Student: The target is the plasmid stabilization system protein ParE from Verrucomicrobiaceae: MVYHRLVQADLDQAWHYYEDASAGLGDQFFAEFLEMIAAIQRHPQRWGFASRGRRLAQFKRFPYKKMLYRVEAERIKVLVVKHQKRRPSYGDGRY

The starting binder is a nanobody: DVQLQASGGGSVQAGGSLRLSCVASQNISRFDIVGWYRQVPGSQRERVALIFGSRAYYAGSVEGRFTISRDNAKNSIYLQMNNLKPEDSAVYYCRADSDGIYWGQGTQVTVSS

Predicted structure:
């Protein structure tokens, strides 16, 4: 599992947003992110395609957030963590 | 396979300090996520601290008291635990994420009042 260099910024923004809303909520969001990573590692094709060979995983407890990832020959790459209302092209330059 | 060996646990009185160490069998610079979890009997493992990239994330119950660090040259992950409380008593596990999720064997921390 590898991560695009901008995914840290995506997660930092989400973490701070949820912590500002309620203390501890950012930690719960990060916990679900890690659960989704484990699910993807066990079943890389668990979520369906969005576009450009990328798969779209939606958070359950934080349903306004989505994750884009790609299954590559030797690795799984997390590309984007974004708000659902972001333009569909947000993060398209990430590869 | 990656092997993680945790050490540095022990018994300490409340207000004391401990430093946990976790040594990896492979170069830890390849891991985007490293961290520490803890578990008391009958409960799920809970996150204590993680490093993702250049940023550390802490559980609210330990923020300001615990510091996670990594030393890529020594293939090691550290947890400095200050101002320990009885509720910090647990088995502490190190974790590393890469092509899989890897766990250390755990090290016991016991804090007496």
């Amino acid at each position: 599992m590898v991560y695009h260099r901008l995914v840290q910024a995506d997660l930092d923004q989400a973490w701070h947003y949820y912590e500002d809303a309620s203390a501890g909520l950012g930690d719960q969001f990060f916990a679900e992110f890690l659960e989704m990573i484990a699910a993807i590692q066990r079943h890389p094709q668990r979520w369906g395609f969005a576009s450009r060979g990328r798969r779209l995983a939606q958070f359950k407890r934080f349903p306004y957030k989505k994750m884009l990832y790609r299954v590559e020959a030797e690795r799984i790459k997390v590309l984007v963590v974004k708000h659902q209302k972001r333009r569909p092209s947000y993060g398209d330059g990430r590869y | 396979d990656v092997q993680l060996q945790a050490s540095g646990g022990g018994s300490v009185q409340a207000g004391g300090s401990l430093r946990l160490s976790c040594v990896a069998s492979q170069n830890i610079s390849r891991f985007d996520i490293v961290g520490w979890y803890r578990q008391v009997p009958g409960s799920q493992r809970e996150r204590v601290a993680l490093i993702f990239g250049s940023r550390a994330y802490y559980a609210g119950s330990v923020e300001g008291r615990f510091t996670i660090s990594r030393d890529n040259a020594k293939n090691s992950i550290y947890l400095q635990m200050n101002n320990l409380k009885p509720e910090d008593s647990a088995v502490y596990y190190c974790r590393a994420d890469s092509d899989g999720i890897y766990w250390g064997q755990g090290t016991q921390v016991t804090v007496s009042s």

How does it sit on the target?

Tutor: It has no reliable placement. Every structure and binding outcome here is a model's prediction, and none is measured in an assay. Numbering runs sequentially along each chain rather than by an antibody scheme. Each step mutates the parent, the best binder so far, and is compared with it.

Student: With p.Leu50Val and p.Arg55Lys in CDR2, where the old contacts are unknown, is predicted binding tightened or loosened?

Tutor: Tightened, by the look of it, and this becomes the parent. A defined pose appears, with Val50 against target Phe30 and Lys55 forming a salt bridge to target Asp12. Nonpolar contact and charge pairing may both help, but their effects can't be separated.

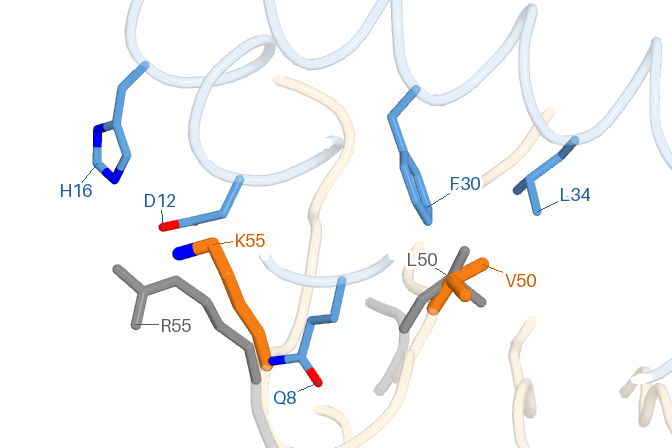
Mutations p.Leu50Val and p.Arg55Lys, with old side chains gray, new ones orange, and target residues including Asp12 and Phe30 blue. These views use one predicted model apiece and draw its polar contacts as dashes; the description keeps to bonds found in a majority of the models.

Student: Lys55 pairs with target Asp12, and Ser98 in CDR3 shares a backbone hydrogen bond with target Met1. Is the p.Lys55Ala, p.Ser98Ala variant's predicted binding stronger or weaker?

Tutor: Weaker, so the parent stays. The pose becomes uncertain. Alanine can still bond through its backbone but cannot form a salt bridge, making position 55 the likelier cause.

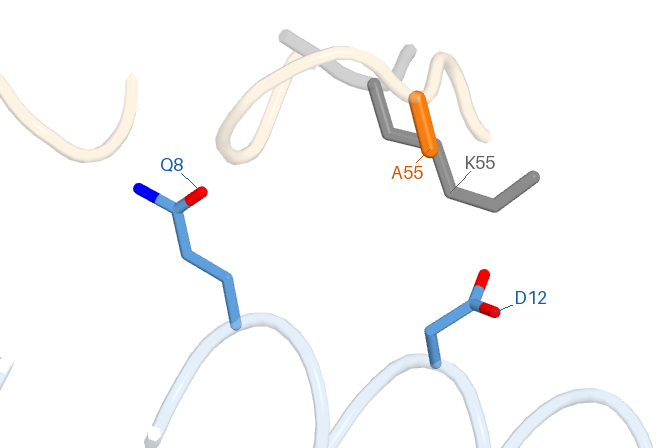
Mutation p.Lys55Ala beside target Gln8 and Asp12.

Student: Gly100 in CDR3 grazes target Met1 and Gln41. How's modelled binding affected by p.Gly100Thr?

Tutor: It isn't, really, and the mutation is dropped. Thr100 only brushes target Met1, while binder Asp99 gains a backbone hydrogen bond to that residue, apparently adding little.

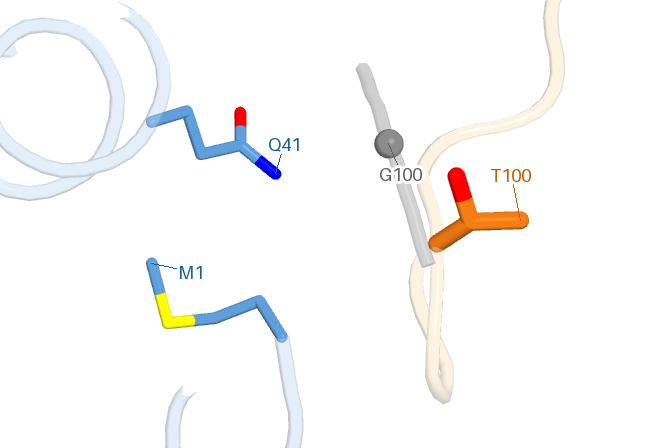
Mutation p.Gly100Thr with target Met1 and Gln41.

Student: Tyr57 in CDR2 rests on target Trp15 and Phe30, and Asp99 in CDR3 skims target Met1 and Gln41. With p.Tyr57Arg and p.Asp99Ser, is predicted binding tightened or loosened?

Tutor: Seemingly neither, so the parent stands. Arg57 keeps target Phe30, hydrogen-bonds to Gln8 and pairs with Asp12. Ser99 grazes target Gln41, and binder Phe52 gains a backbone bond to target Gln8. The polar gains may offset the lost Trp15 contact.

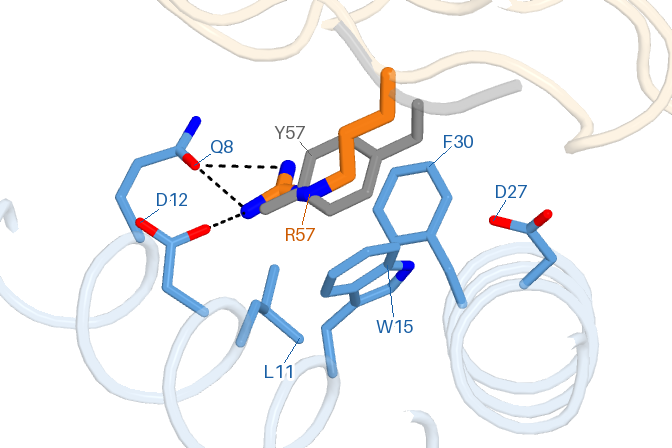
Mutation p.Tyr57Arg among target Gln8, Asp12, Trp15 and Phe30.

Student: Take Tyr57 again, on those target rings, and Ser98, bonded to target Met1. Is expected binding stronger or weaker with p.Tyr57Glu and p.Ser98Asn?

Tutor: Much weaker, and neither is kept. No dependable pose remains. Glutamate would put negative charge near target Asp12 and Asp27 while giving up aromatic packing, though Asn98 may contribute too.

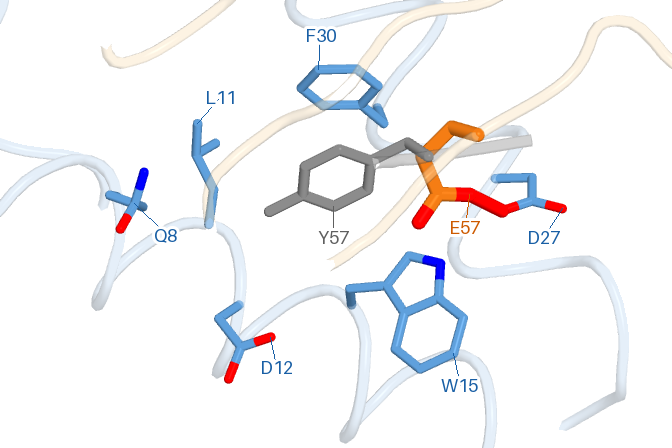
Mutation p.Tyr57Glu with target Asp12, Trp15, Asp27 and Phe30.

Student: Lys55 has its salt bridge to target Asp12, and Arg95 in CDR3 just reaches target Leu34. How's predicted binding affected by p.Lys55Tyr and p.Arg95Phe?

Tutor: Very negatively, so both are discarded. The binder can't be placed with confidence. Losing the salt bridge is again a plausible cause, but the second mutation clouds that reading.

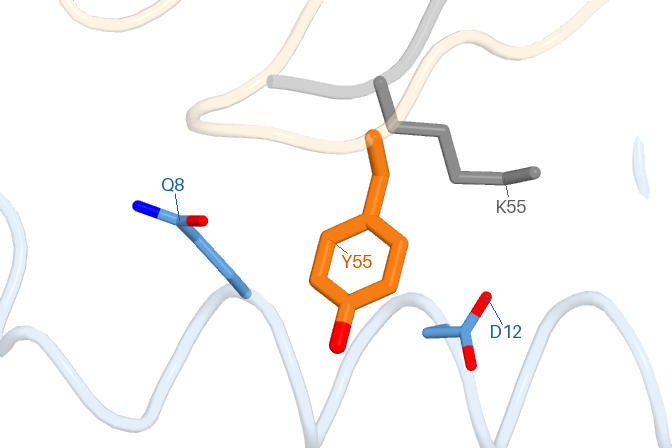
Mutation p.Lys55Tyr near target Gln8 and Asp12.

Student: Tyr57 lies against target Trp15 and Phe30, while its neighbour Tyr58 brushes target Asp27. With p.Tyr57Val and p.Tyr58His, is computed binding tightened or loosened?

Tutor: Loosened, it appears, and the parent is unchanged. The pose is too uncertain to read contacts from. Valine may be too short to reach target Phe30, which both tyrosine and arginine manage.

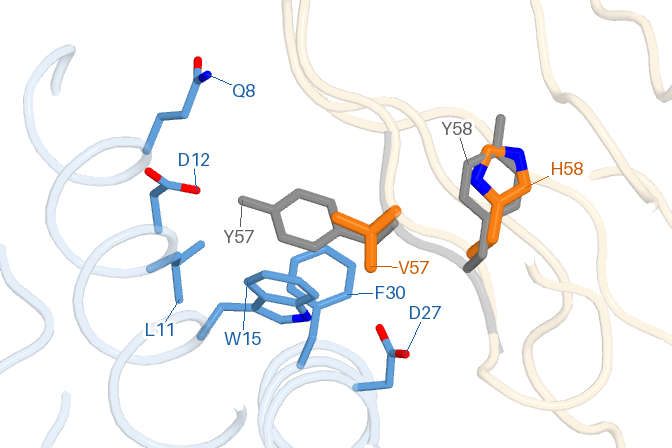
Mutations p.Tyr57Val and p.Tyr58His, laid onto the parent's pose, with target Trp15, Asp27 and Phe30.

Student: Asp32 in CDR1 sits against target Tyr3, and Tyr58 has that light contact with target Asp27. Is the p.Asp32Trp, p.Tyr58Leu variant's predicted binding stronger or weaker?

Tutor: Stronger, and both carry forward. Trp32 and Leu58 keep the same partners. Binder Ser54 gains a backbone hydrogen bond to target Gln8, and binder Glu63 no longer lies close to the like-charged target Asp27. A broad ring probably suits target Tyr3 better than a carboxylate does, and reduced repulsion may help as well.

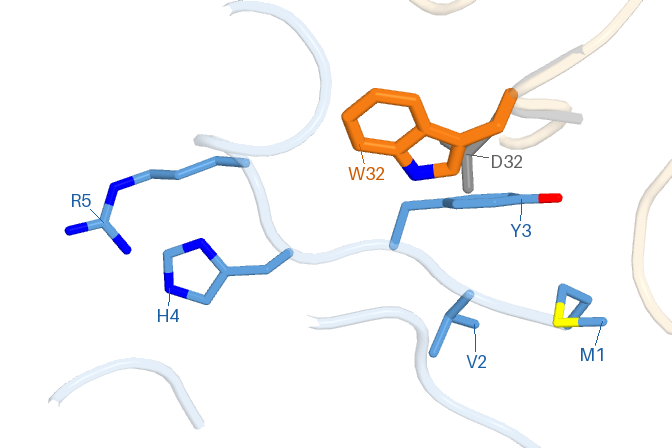
Mutation p.Asp32Trp beside target Met1 through Arg5, including Tyr3.

Student: Val50 touches target Phe30, and Phe52, also in CDR2, nestles among target Tyr3, Val7, Gln8, Leu11, Phe30 and Phe33. How's modelled binding affected by p.Val50Leu and p.Phe52Leu?

Tutor: Positively, giving a new parent. The restored Leu50 reaches target Phe30 and Leu34, while Leu52 retains only Phe30. Binder Trp32 now also covers target Gln8 and Leu11, and framework Arg47 meets target Asp27. Perhaps the smaller residue at 52 makes room for the tryptophan, so a residue's own contacts are an incomplete guide to its value.

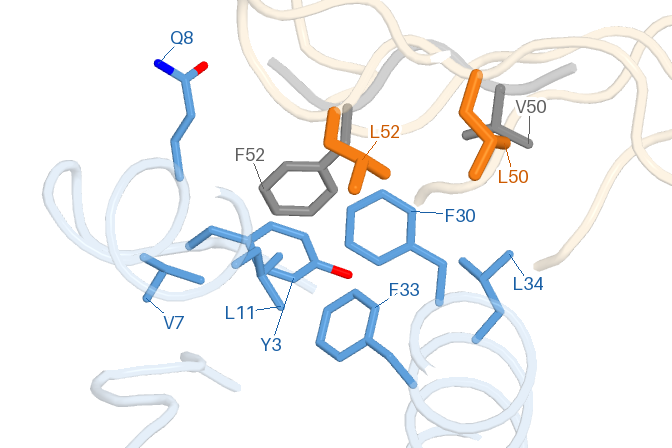
Mutations p.Val50Leu and p.Phe52Leu with target Tyr3, Leu11, Phe30 and Leu34.

Student: Binder Val34 in CDR1 has no lasting contact with the target. With p.Val34Leu, is predicted binding tightened or loosened?

Tutor: Tightened, it seems, and the mutation is kept. The leucine makes no steady contact either, and binder Arg47 stops packing against target Asp27. The contacts don't explain this gain.

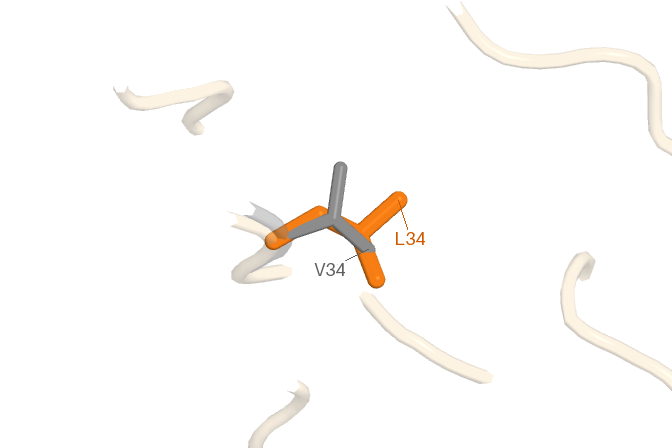
Mutation p.Val34Leu, with no target residue near enough to draw.

Student: Ser54 in CDR2 hydrogen-bonds to target Gln8 through backbone and side chain, and Ile101 in CDR3 leans on target Ala38. Is expected binding stronger or weaker with p.Ser54Asp and p.Ile101Val?

Tutor: Neither; about equal, so the parent remains. Asp54 keeps the backbone bond, and Val101 only skims target Ala38 and Gln41. That suggests the serine hydroxyl and the snug fit at 101 are dispensable here.

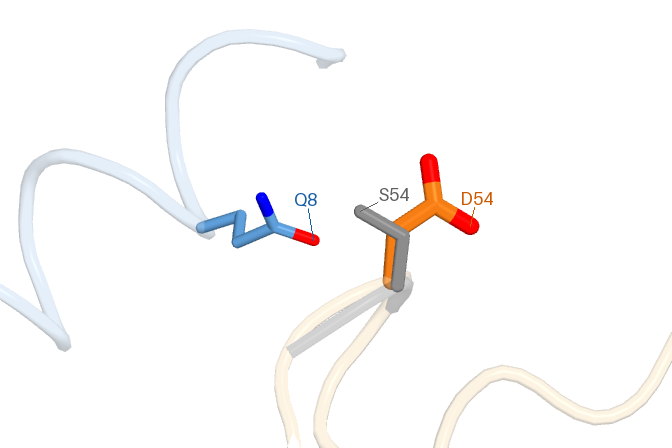
Mutation p.Ser54Asp next to target Gln8.

Student: Ser54 holds target Gln8, and Tyr57 now hydrogen-bonds to target Asp12 besides touching Trp15 and Phe30. How's predicted binding affected by p.Ser54Gly and p.Tyr57Arg?

Tutor: Very negatively, and neither carries forward. The pose shifts: Gly54 loses touch with the target, and Arg57 lies on target Phe30 and pairs with Asp27. Binder Ile33 leaves target Leu34, and binder Leu50 leaves target Phe30. New contacts, such as binder Trp32 on target Phe33, apparently don't compensate. Since Arg57 is tolerated in an earlier step, the glycine or the changed parent may matter.

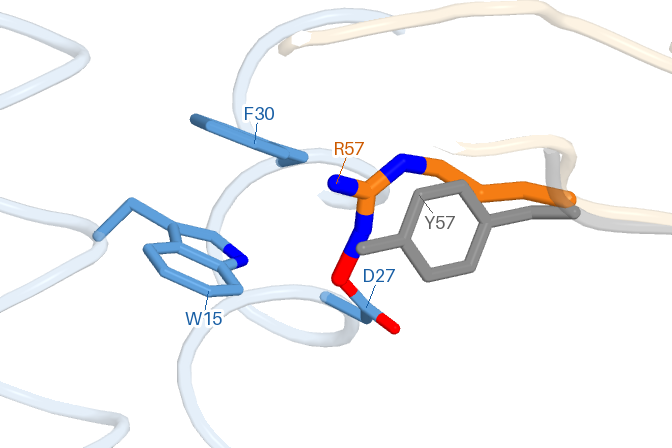
Mutation p.Tyr57Arg, with the parent laid onto the new pose, near target Trp15, Asp27 and Phe30.

Student: Ile33 in CDR1 presses against target Leu34, and Lys55 lies along target Gln8 while pairing with Asp12. With p.Ile33Glu and p.Lys55Ile, is computed binding tightened or loosened?

Tutor: Greatly loosened, by the look of it, so the parent stays. There is no trustworthy pose. One mutation puts charge against a nonpolar residue and the other removes a salt bridge, so either could be responsible.

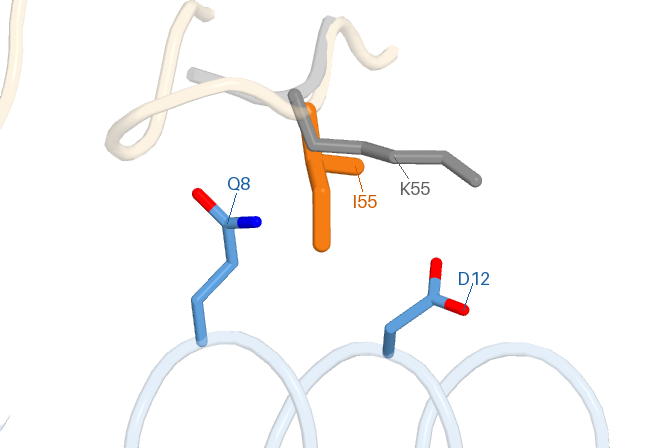
Mutation p.Lys55Ile, laid onto the parent's pose, beside target Gln8 and Asp12.

Student: Leu52 touches target Phe30, and Tyr57 engages target Asp12, Trp15 and Phe30. Is the p.Leu52Tyr, p.Tyr57Arg variant's predicted binding stronger or weaker?

Tutor: Far weaker, and it is set aside. In a shifted pose, Tyr52 takes over Tyr57's partners, while Arg57 and Lys55 turn to target Asp27. Binder Ile33 and Leu50 both lose target Leu34, and binder Arg47 loses its hydrogen bond to the target's Asp27 backbone. Recreating the tyrosine's contacts from another position seems to disturb the surrounding fit.

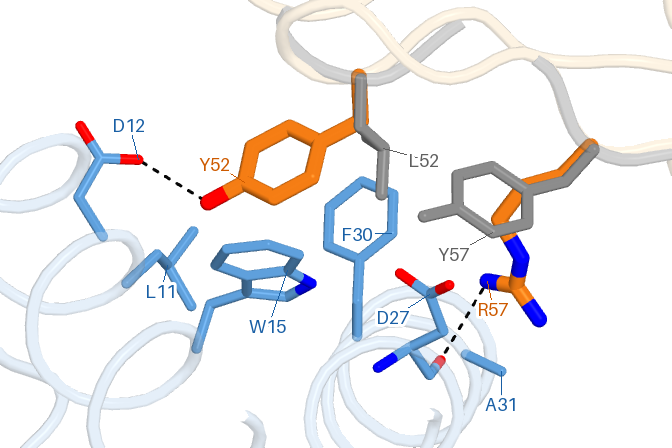
Mutations p.Leu52Tyr and p.Tyr57Arg, with the parent laid onto the new pose, among target Asp12, Trp15, Asp27 and Phe30.

Student: Leu52 sits on target Phe30, and Ser98's backbone now bonds to target Gln41. How's modelled binding affected by p.Leu52Gln and p.Ser98Leu?

Tutor: Very negatively, leaving the parent in place. The pose is unresolved. A polar amide probably suits target Phe30 poorly, although the bulkier Leu98 could also interfere.

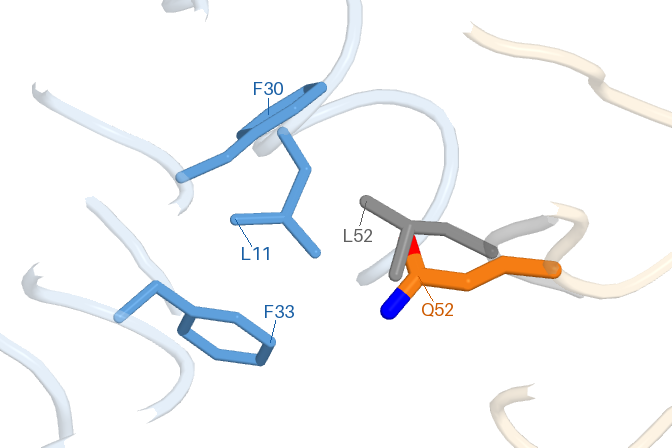
Mutation p.Leu52Gln, laid onto the parent's pose, with target Leu11, Phe30 and Phe33.

Student: Trp32 spans target Tyr3, Gln8 and Leu11, and Ser98 bonds to target Gln41. With p.Trp32Tyr and p.Ser98Thr, is predicted binding tightened or loosened?

Tutor: Loosened, it appears, so neither is adopted. Tyr32 keeps target Tyr3 and hydrogen-bonds to the Gln8 backbone, but loses Leu11. Thr98 preserves the backbone bond, while binder Ile101 no longer rests on target Ala38. The smaller ring may cover this nonpolar patch less well.

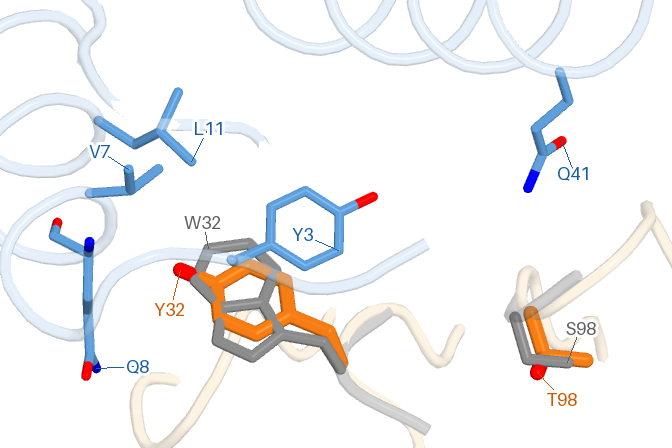
Mutations p.Trp32Tyr and p.Ser98Thr with target Tyr3, Gln8, Leu11 and Gln41.

Student: Which design comes out best overall?

Tutor: The one carrying p.Asp32Trp, p.Val34Leu, p.Phe52Leu, p.Arg55Lys and p.Tyr58Leu. It has a confidently modelled interface and is predicted to bind far better than the start: DVQLQASGGGSVQAGGSLRLSCVASQNISRFWILGWYRQVPGSQRERVALILGSKAYLAGSVEGRFTISRDNAKNSIYLQMNNLKPEDSAVYYCRADSDGIYWGQGTQVTVSS

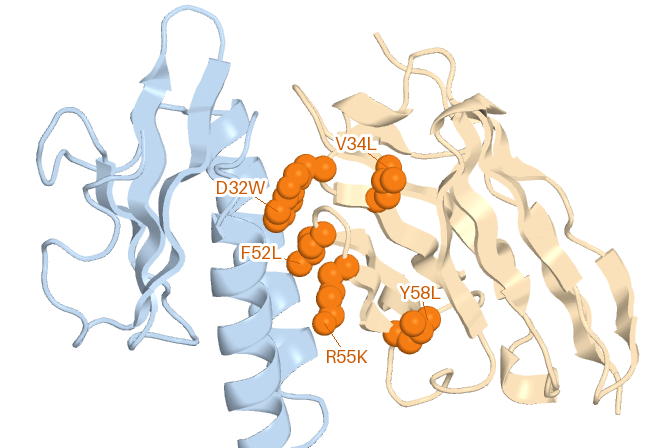
The final complex, with the target pale blue, the binder pale orange, and side chains that differ from the start as orange spheres.

Student: So what does this target want from a binder?

Tutor: The predictions favor nonpolar coverage of its helices and the nearby Tyr3. That means a broad aromatic, Trp32, over target Tyr3, Gln8 and Leu11, and aliphatic Ile33, Leu50 and Leu52 over the target's Phe30 and Leu34 patch. Alongside, they favor positive Lys55 pairing with target Asp12, and Tyr57 bonding to that aspartate while resting on target Trp15 and Phe30. Leucine is preferred at binder position 34 despite making no steady contact. Binder positions 54 and 98 bond through their backbones to target Gln8 and Gln41, so their side-chain needs are less clear.

The predictions disfavor variants that remove the charge at binder position 55, put acids at 33 or 57, put polar groups at 52, or shrink 32 or 57, as well as poses that pull Ile33 off target Leu34. Those warnings all come from paired mutations, so the blame on any one position remains an inference.